Researcher: The target is pyridoxamine 5'-phosphate oxidase from Actinomycetes: MDSSERLPLNRRMSTPMSTAGPLTAEDLQLLSRPLHGFLSVAGATQPPQPRPVWFEVTAEGTLQLFTEPDSLKVRRLNSDPRASIVVATPVGEREHWVSVAGRTTMEADGAADLCSRLAARYWDLEDQARADDLATMLRGDFLRVVIHPEKVLRYAS

The starting design is a 66-residue minibinder: MKGYTKEELKAIISEGFFYANIRAAAEHDPEASGLTAEEIRRKYSPIFWDWIKAHDRLDELEEAEQ

The predicted pose of the binder on its target:
Amino acid sequence: MDSSERLPLNRRMSTPMSTAGPLTAEDLQLLSRPLHGFLSVAGATQPPQPRPVWFEVTAEGTLQLFTEPDSLKVRRLNSDPRASIVVATPVGEREHWVSVAGRTTMEADGAADLCSRLAARYWDLEDQARADDLATMLRGDFLRVVIHPEKVLRYAS
Amino acid sequence: MKGYTKEELKAIISEGFFYANIRAAAEHDPEASGLTAEEIRRKYSPIFWDWIKAHDRLDELEEAEQ
């Protein structure tokens, strides 16, 4: 039995877990931290290389990021919407990772709000330089990319 | 990241990986660094955005050579 797929005794006691879709509450605890996700997108002629991204998990149990509409990752996802993202604790912490694979949708709305939320998640916006950088980013044009989980692998040591 | 050569982008990417290791070590032993976990995150956060964008730009340049 895959230990990452077997929940502890709490699940057998029927205690409700606040989850949406295939993500568990424990997955959401890791995914809520401002850790970088490593995203691989399909749609290339070569094996996809994982790349760091800012992301968040939503209340609906999806993961989302923003990016430029004419970016390479958007072109690849338009060709093949499959993506995966892995998040892991830093070296020195208890081993814990979550890998999410699924299909993406492209959303024209909500990208600016997402950009602001992610800047606040990954930066200290009380630093004026970071607040100025966010203001510059918000003048840009973005898409919101939503990953709908289909397969989740996990491990906690 | 427009205007950066592949060499410059690789150097930015290397710097991001270097500081990711420094951040992880400092978060593991904050007494050695003299900083809290939040102060460490703030100190290194700008480097990581450049790291993210440099990856994207390098991929664009590599794809254009196909």

Where do they meet?

Modeller: Mostly along the binder's second helix. Its Phe48, Trp49, Trp51 and Ile52 cover a largely aromatic target patch that includes His36, Phe38, Pro52, Trp54 and Trp123, and salt bridges form around it. Every structure here, and every verdict on whether binding rises, falls or holds, is computed rather than measured.

Researcher: The binder's Arg41 only grazes the target's Pro34 and Arg121. Which direction does binding move with leucine in its place?

Modeller: Downward, in the prediction, so the starting design remains the current lead. No reliable pose emerges, and arginine's faint contacts do not explain the loss.

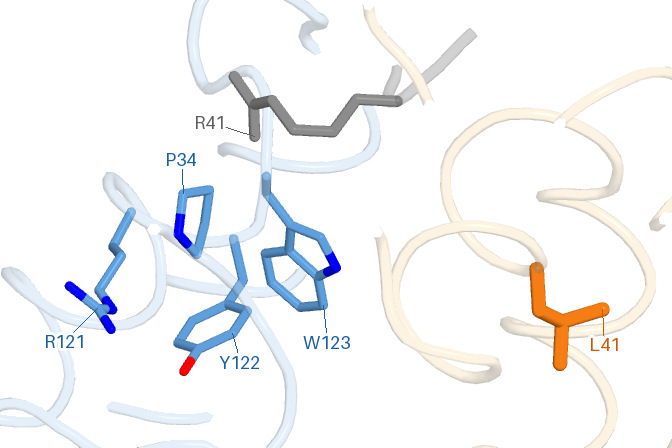
Leucine (orange) in place of Arg41 (gray), overlaid on the earlier pose, with the target's Pro34, Arg121, Tyr122 and Trp123 in blue. Here and below, any dashes link polar atoms that lie close in one sampled model; some don't hold up in repeat predictions, and the text doesn't count them.

Researcher: Take lysine in place of Arg41, plus valine in place of Asp59, which forms a salt bridge with the target's Arg51. Would that pair be worth keeping?

Modeller: No, predicted binding declines, and the binder's placement is uncertain. Valine cannot form the salt bridge, which may be the cost, but the two mutations are not separated.

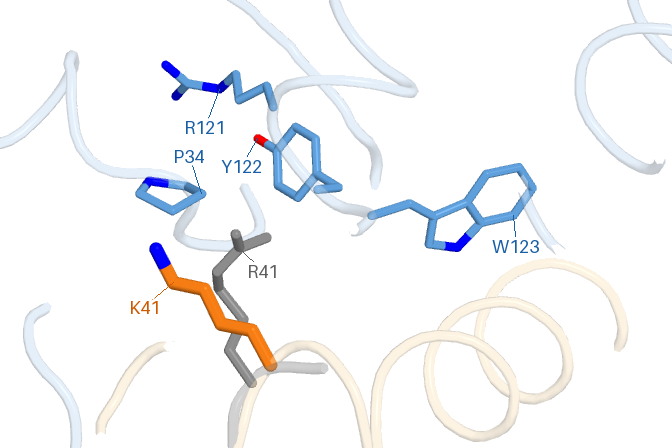
Lysine in place of Arg41, overlaid on the earlier pose near the target's Pro34, Arg121, Tyr122 and Trp123.

Researcher: The binder's His55 rests against the target's Arg51 and Pro52. With phenylalanine there, would it lose grip?

Modeller: No, its modelled grip stays about the same, and the lead is unchanged. Phenylalanine meets the same two residues, suggesting that either ring can do this packing. Elsewhere, the binder's Ala24 gains contact with the target's Pro90, while its Ser45 loses a hydrogen bond to the target's Tyr122 backbone.

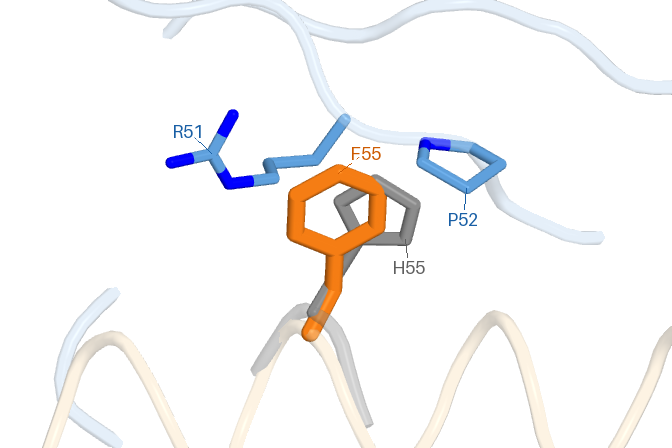
Phenylalanine in place of His55, with the target's Arg51 and Pro52.

Researcher: Will the target be bound less tightly with lysine in place of the lightly engaged Arg41 and glycine in place of Ser45, which makes that bond to Tyr122?

Modeller: No, it is predicted to be bound far more tightly, and this variant becomes the current lead. Lys41 hydrogen-bonds to the backbone of the target's Arg121 and Ala120 and lies along its Tyr122, Trp123 and Asp124. The backbone of Gly45 hydrogen-bonds to Trp123, and the binder's Arg42 now also touches the target's Asp127. Removing the serine side chain may let the helix settle close enough for lysine's amine to reach backbone carbonyls, though neither mutation can be credited alone.

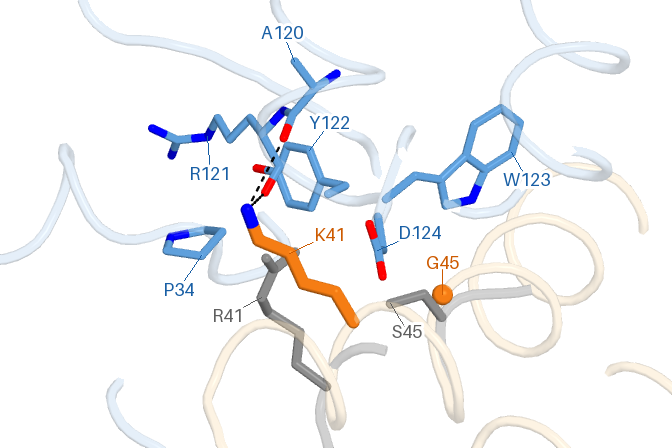
Lysine in place of Arg41 and glycine in place of Ser45, with the target's Pro34 and Ala120 through Asp124.

Researcher: The binder's Arg42 also forms a salt bridge with the target's Asp124, and its Phe48 leans on the target's His36. Is methionine in place of Arg42, with tyrosine in place of Phe48, an upgrade or a downgrade?

Modeller: A large predicted downgrade, with no trustworthy pose. Losing the charge pair could be responsible, as could forcing a hydroxyl into a snug site.

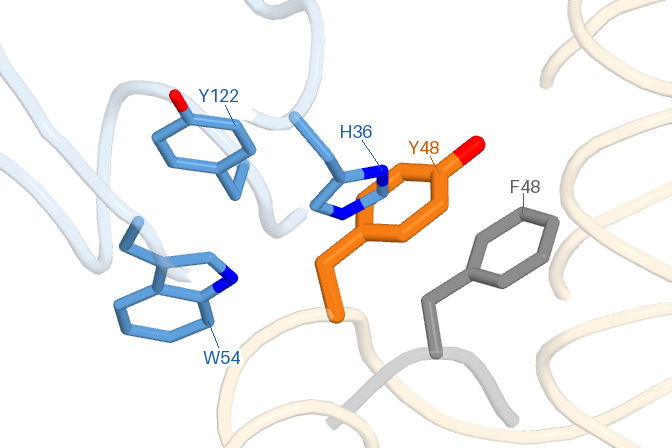
Tyrosine in place of Phe48, overlaid on the earlier pose near the target's His36, Trp54 and Tyr122.

Researcher: The binder's Glu38 sits near the target's like-charged Asp124, and its Trp49 nestles among the target's Trp54, Trp123 and Met137. Which way does binding move with methionine in place of Glu38 and isoleucine in place of Trp49?

Modeller: Computed binding moves sharply downward, and the complex is poorly defined. Removing a repulsion should be harmless, so the loss of tryptophan's broad ring is the likelier cause, although the pair cannot establish that.

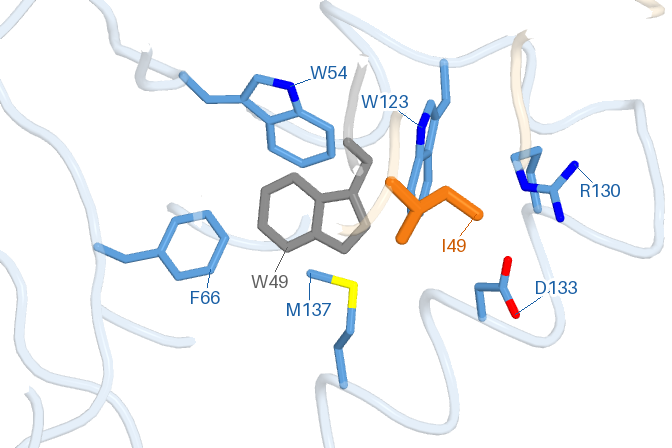
Isoleucine in place of Trp49, overlaid on the earlier pose near the target's Trp54, Phe66, Trp123 and Met137.

Researcher: The binder's Asp56 pairs with the target's Lys73. If glutamate took its place, would it be worth keeping?

Modeller: Yes, predicted binding improves, and Glu56 joins the lead. It keeps the salt bridge, though it also approaches the target's negatively charged Glu68. The extra methylene may give it a more comfortable reach to Lys73, outweighing that repulsion.

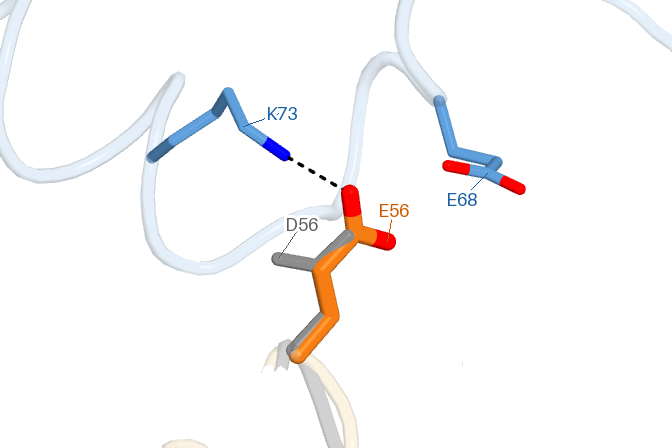
Glutamate in place of Asp56, with the target's Glu68 and Lys73.

Researcher: Would the binder lose grip with histidine in place of Trp51, which spans the target's His36, Phe38 and Pro52?

Modeller: Yes, its grip is expected to loosen greatly. Of those three, histidine retains only Pro52, probably because its smaller, more polar ring cannot cover the patch. An unfavorable approach between the binder's Glu27 and the target's Glu93 disappears, without making up the loss.

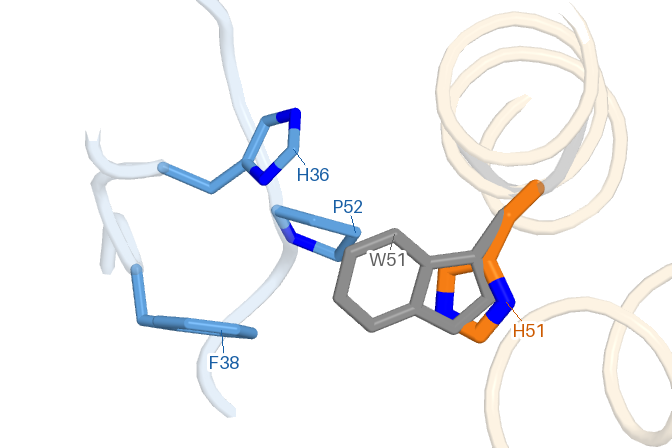
Histidine in place of Trp51, with the target's His36, Phe38 and Pro52.

Researcher: Will binding be less tight with leucine in place of Phe48, against the target's His36?

Modeller: No, it is modelled as tighter, and Leu48 is carried forward. Leucine still meets His36, so an aromatic ring seems unnecessary. On the binder's first helix, Glu27 gains a salt bridge to the target's Arg33, and His28 touches the target's Glu93. The smaller side chain may let the whole binder seat a little differently.

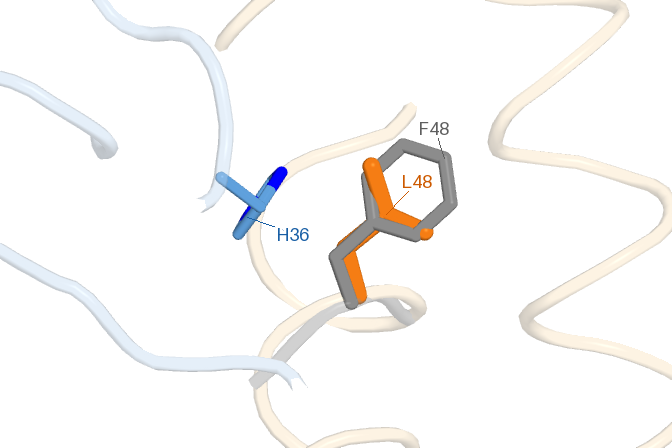
Leucine in place of Phe48, with the target's His36.

Researcher: Is tyrosine in place of Trp49, among the target's Trp54, Trp123 and Met137, an upgrade or a downgrade?

Modeller: Neither; the prediction is a sideways move, so Trp49 stays. Tyrosine holds on to both target tryptophans but loses Met137, which suggests that the aromatic contacts matter most here.

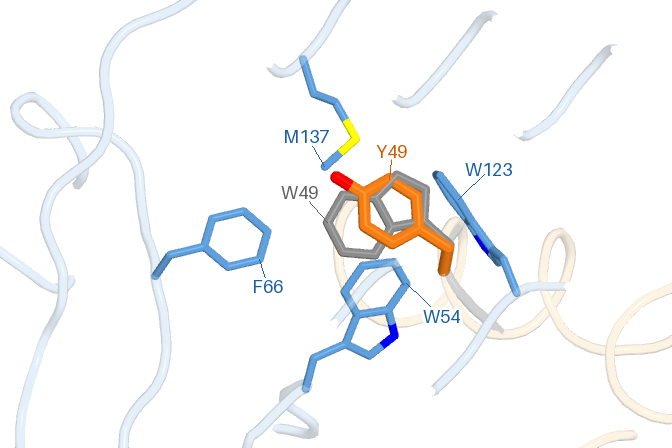
Tyrosine in place of Trp49, with the target's Trp54, Phe66, Trp123 and Met137.

Researcher: Consider tyrosine in place of Trp51, over the target's His36, Phe38 and Pro52, together with asparagine in place of Lys53, which pairs with the target's Glu68. Where does binding go?

Modeller: Steeply downward, by the computation, and no dependable pose is available. A smaller ring and a missing salt bridge could each contribute. The histidine variant already suggests that this patch needs tryptophan's breadth.

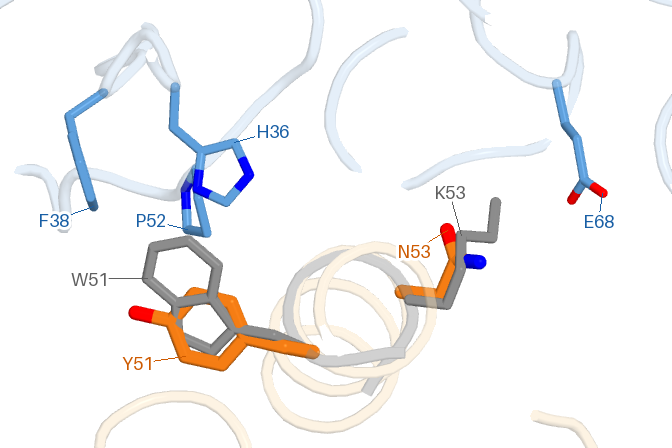
Tyrosine in place of Trp51 and asparagine in place of Lys53, with the target's His36, Phe38, Pro52 and Glu68.

Researcher: The binder's Glu27 pairs with the target's Arg33 while lying near its Glu93, and the binder's Asp59 pairs with the target's Arg51. Would phenylalanine in place of Glu27 and histidine in place of Asp59 be worth adopting?

Modeller: No, predicted binding falls a long way, leaving the pose in doubt. Both acidic partners for those arginines are gone. As with valine, replacing Asp59 accompanies a decline, but again alongside another mutation.

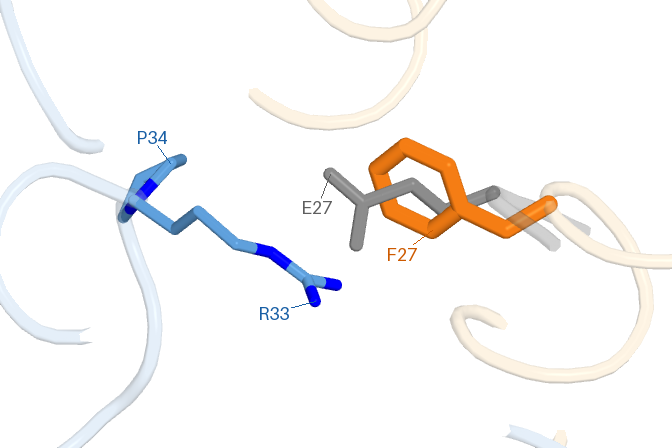
Phenylalanine in place of Glu27, overlaid on the earlier pose near the target's Arg33 and Pro34.

Researcher: In the current lead, His55 still rests on the target's Arg51 and Pro52. Would phenylalanine there loosen the grip now?

Modeller: No, the expected grip is much the same, and histidine stays. The ring keeps both contacts, as before. The binder's Glu27 loses its bridge to the target's Arg33, at little apparent cost.

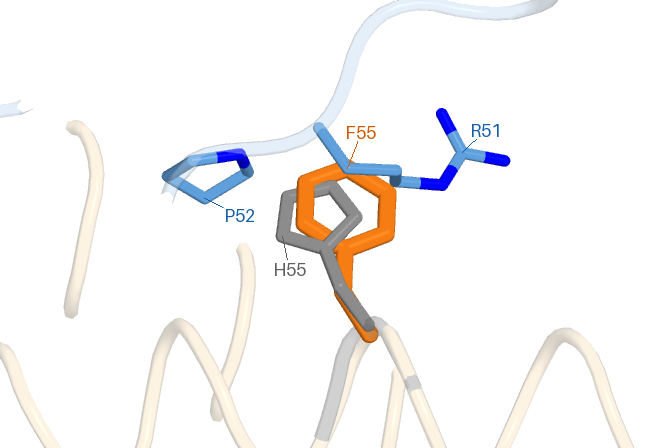
Phenylalanine in place of His55, beside the target's Arg51 and Pro52.

Researcher: Combine that mutation with glutamine in place of Arg23, which just brushes the target's Pro34. Is the target held less tightly?

Modeller: No, about equally tightly in the model, so neither is adopted. Gln23 has no consistent target contact, Phe55 packs as before, and the Glu27 bridge is again absent. Arg23 probably has little to lose at the rim of the site.

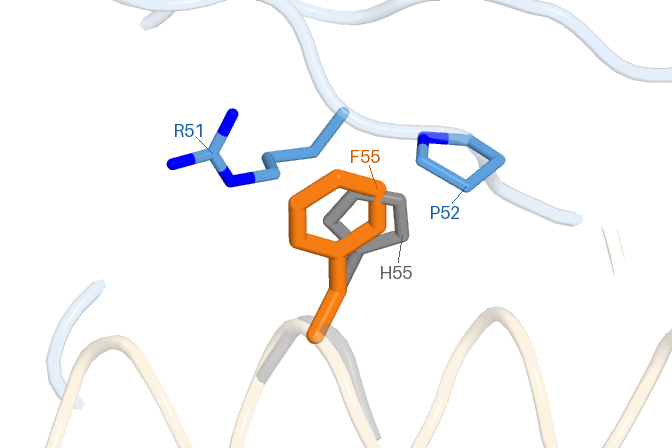
Phenylalanine in place of His55 in the paired variant, with the target's Arg51 and Pro52.

Researcher: What about lysine in place of that same Arg23, with tyrosine in place of Phe17, which skims the target's Phe38? Upgrade or downgrade?

Modeller: A predicted upgrade, and both enter the lead. Tyr17 lightly touches the target's Phe38 and Pro52, and Lys23 only grazes its Pro34. The binder's His55 gains a hydrogen bond to the target's Arg51, while the Glu27 bridge is lost. The new bond may help, but such faint direct contacts do not explain the gain or show which mutation supplies it.

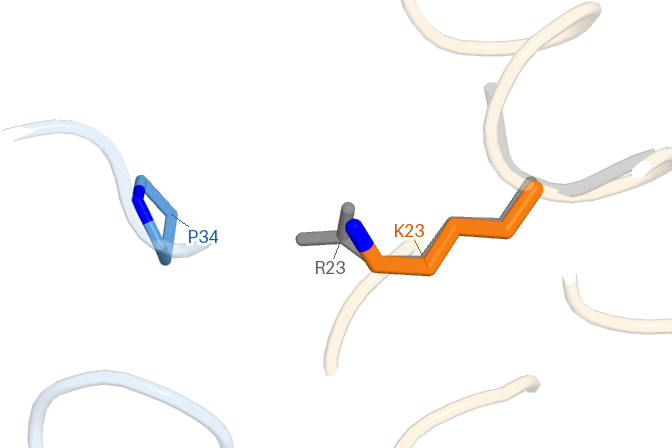
Lysine in place of Arg23, with the target's Pro34.

Researcher: Which direction does binding move with isoleucine in place of Gly45, whose backbone hydrogen-bonds to the target's Trp123?

Modeller: Far downward, as predicted, so glycine stays. Isoleucine presses against Trp123 without the hydrogen bond, and the binder's Lys41 loses its bond to the target's Ala120 and its packing against Tyr122 and Trp123. The branched side chain probably wedges the helix away from the target.

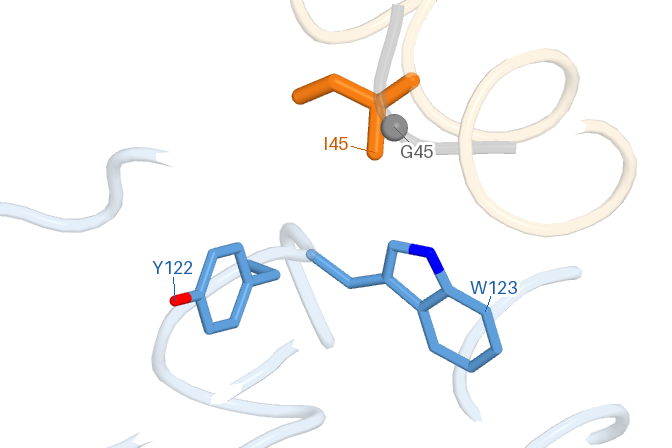
Isoleucine in place of Gly45, with the target's Tyr122 and Trp123.

Researcher: Which design ranks highest overall?

Modeller: The one carrying Tyr17, Lys23, Lys41, Gly45, Leu48 and Glu56: MKGYTKEELKAIISEGYFYANIKAAAEHDPEASGLTAEEIKRKYGPILWDWIKAHERLDELEEAEQ

Its predicted binding is far better than the starting design's, and its interface is modelled with confidence.

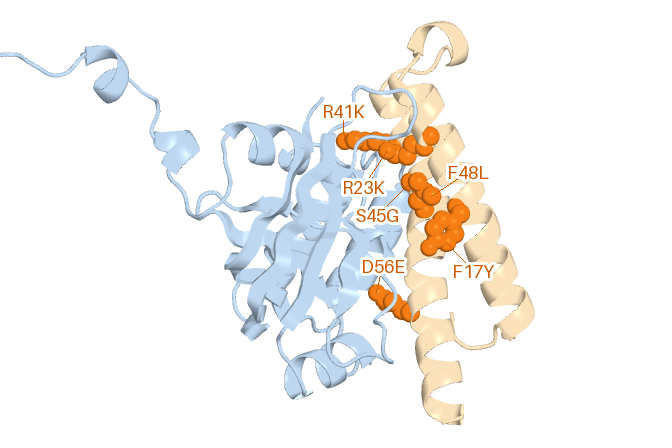
The whole final complex, with the target pale blue, the binder pale orange and side chains that differ from the start as orange spheres.

Researcher: So what does this target want from a binder?

Modeller: The predictions favor a close approach to the target's Ala120 through Asp124, with lysine at binder position 41 and glycine at 45. In the nonpolar core, they favor the binder's Trp51 across the target's His36, Phe38 and Pro52, leucine over phenylalanine at 48, and a large aromatic, tryptophan or tyrosine, at 49. Position 55 accepts histidine or phenylalanine in the earlier leads, though only histidine can make the final design's hydrogen bond.

Around that core, they favor complementary charges, with glutamate preferred over aspartate at 56, facing the target's Lys73. The binder's Arg42, Lys53 and Asp59 seem worth keeping opposite the target's Asp124, Glu68 and Arg51, respectively, although that evidence comes only from paired mutations. The clearest things to avoid, on these predictions, are bulk at binder position 45 and a smaller ring at 51.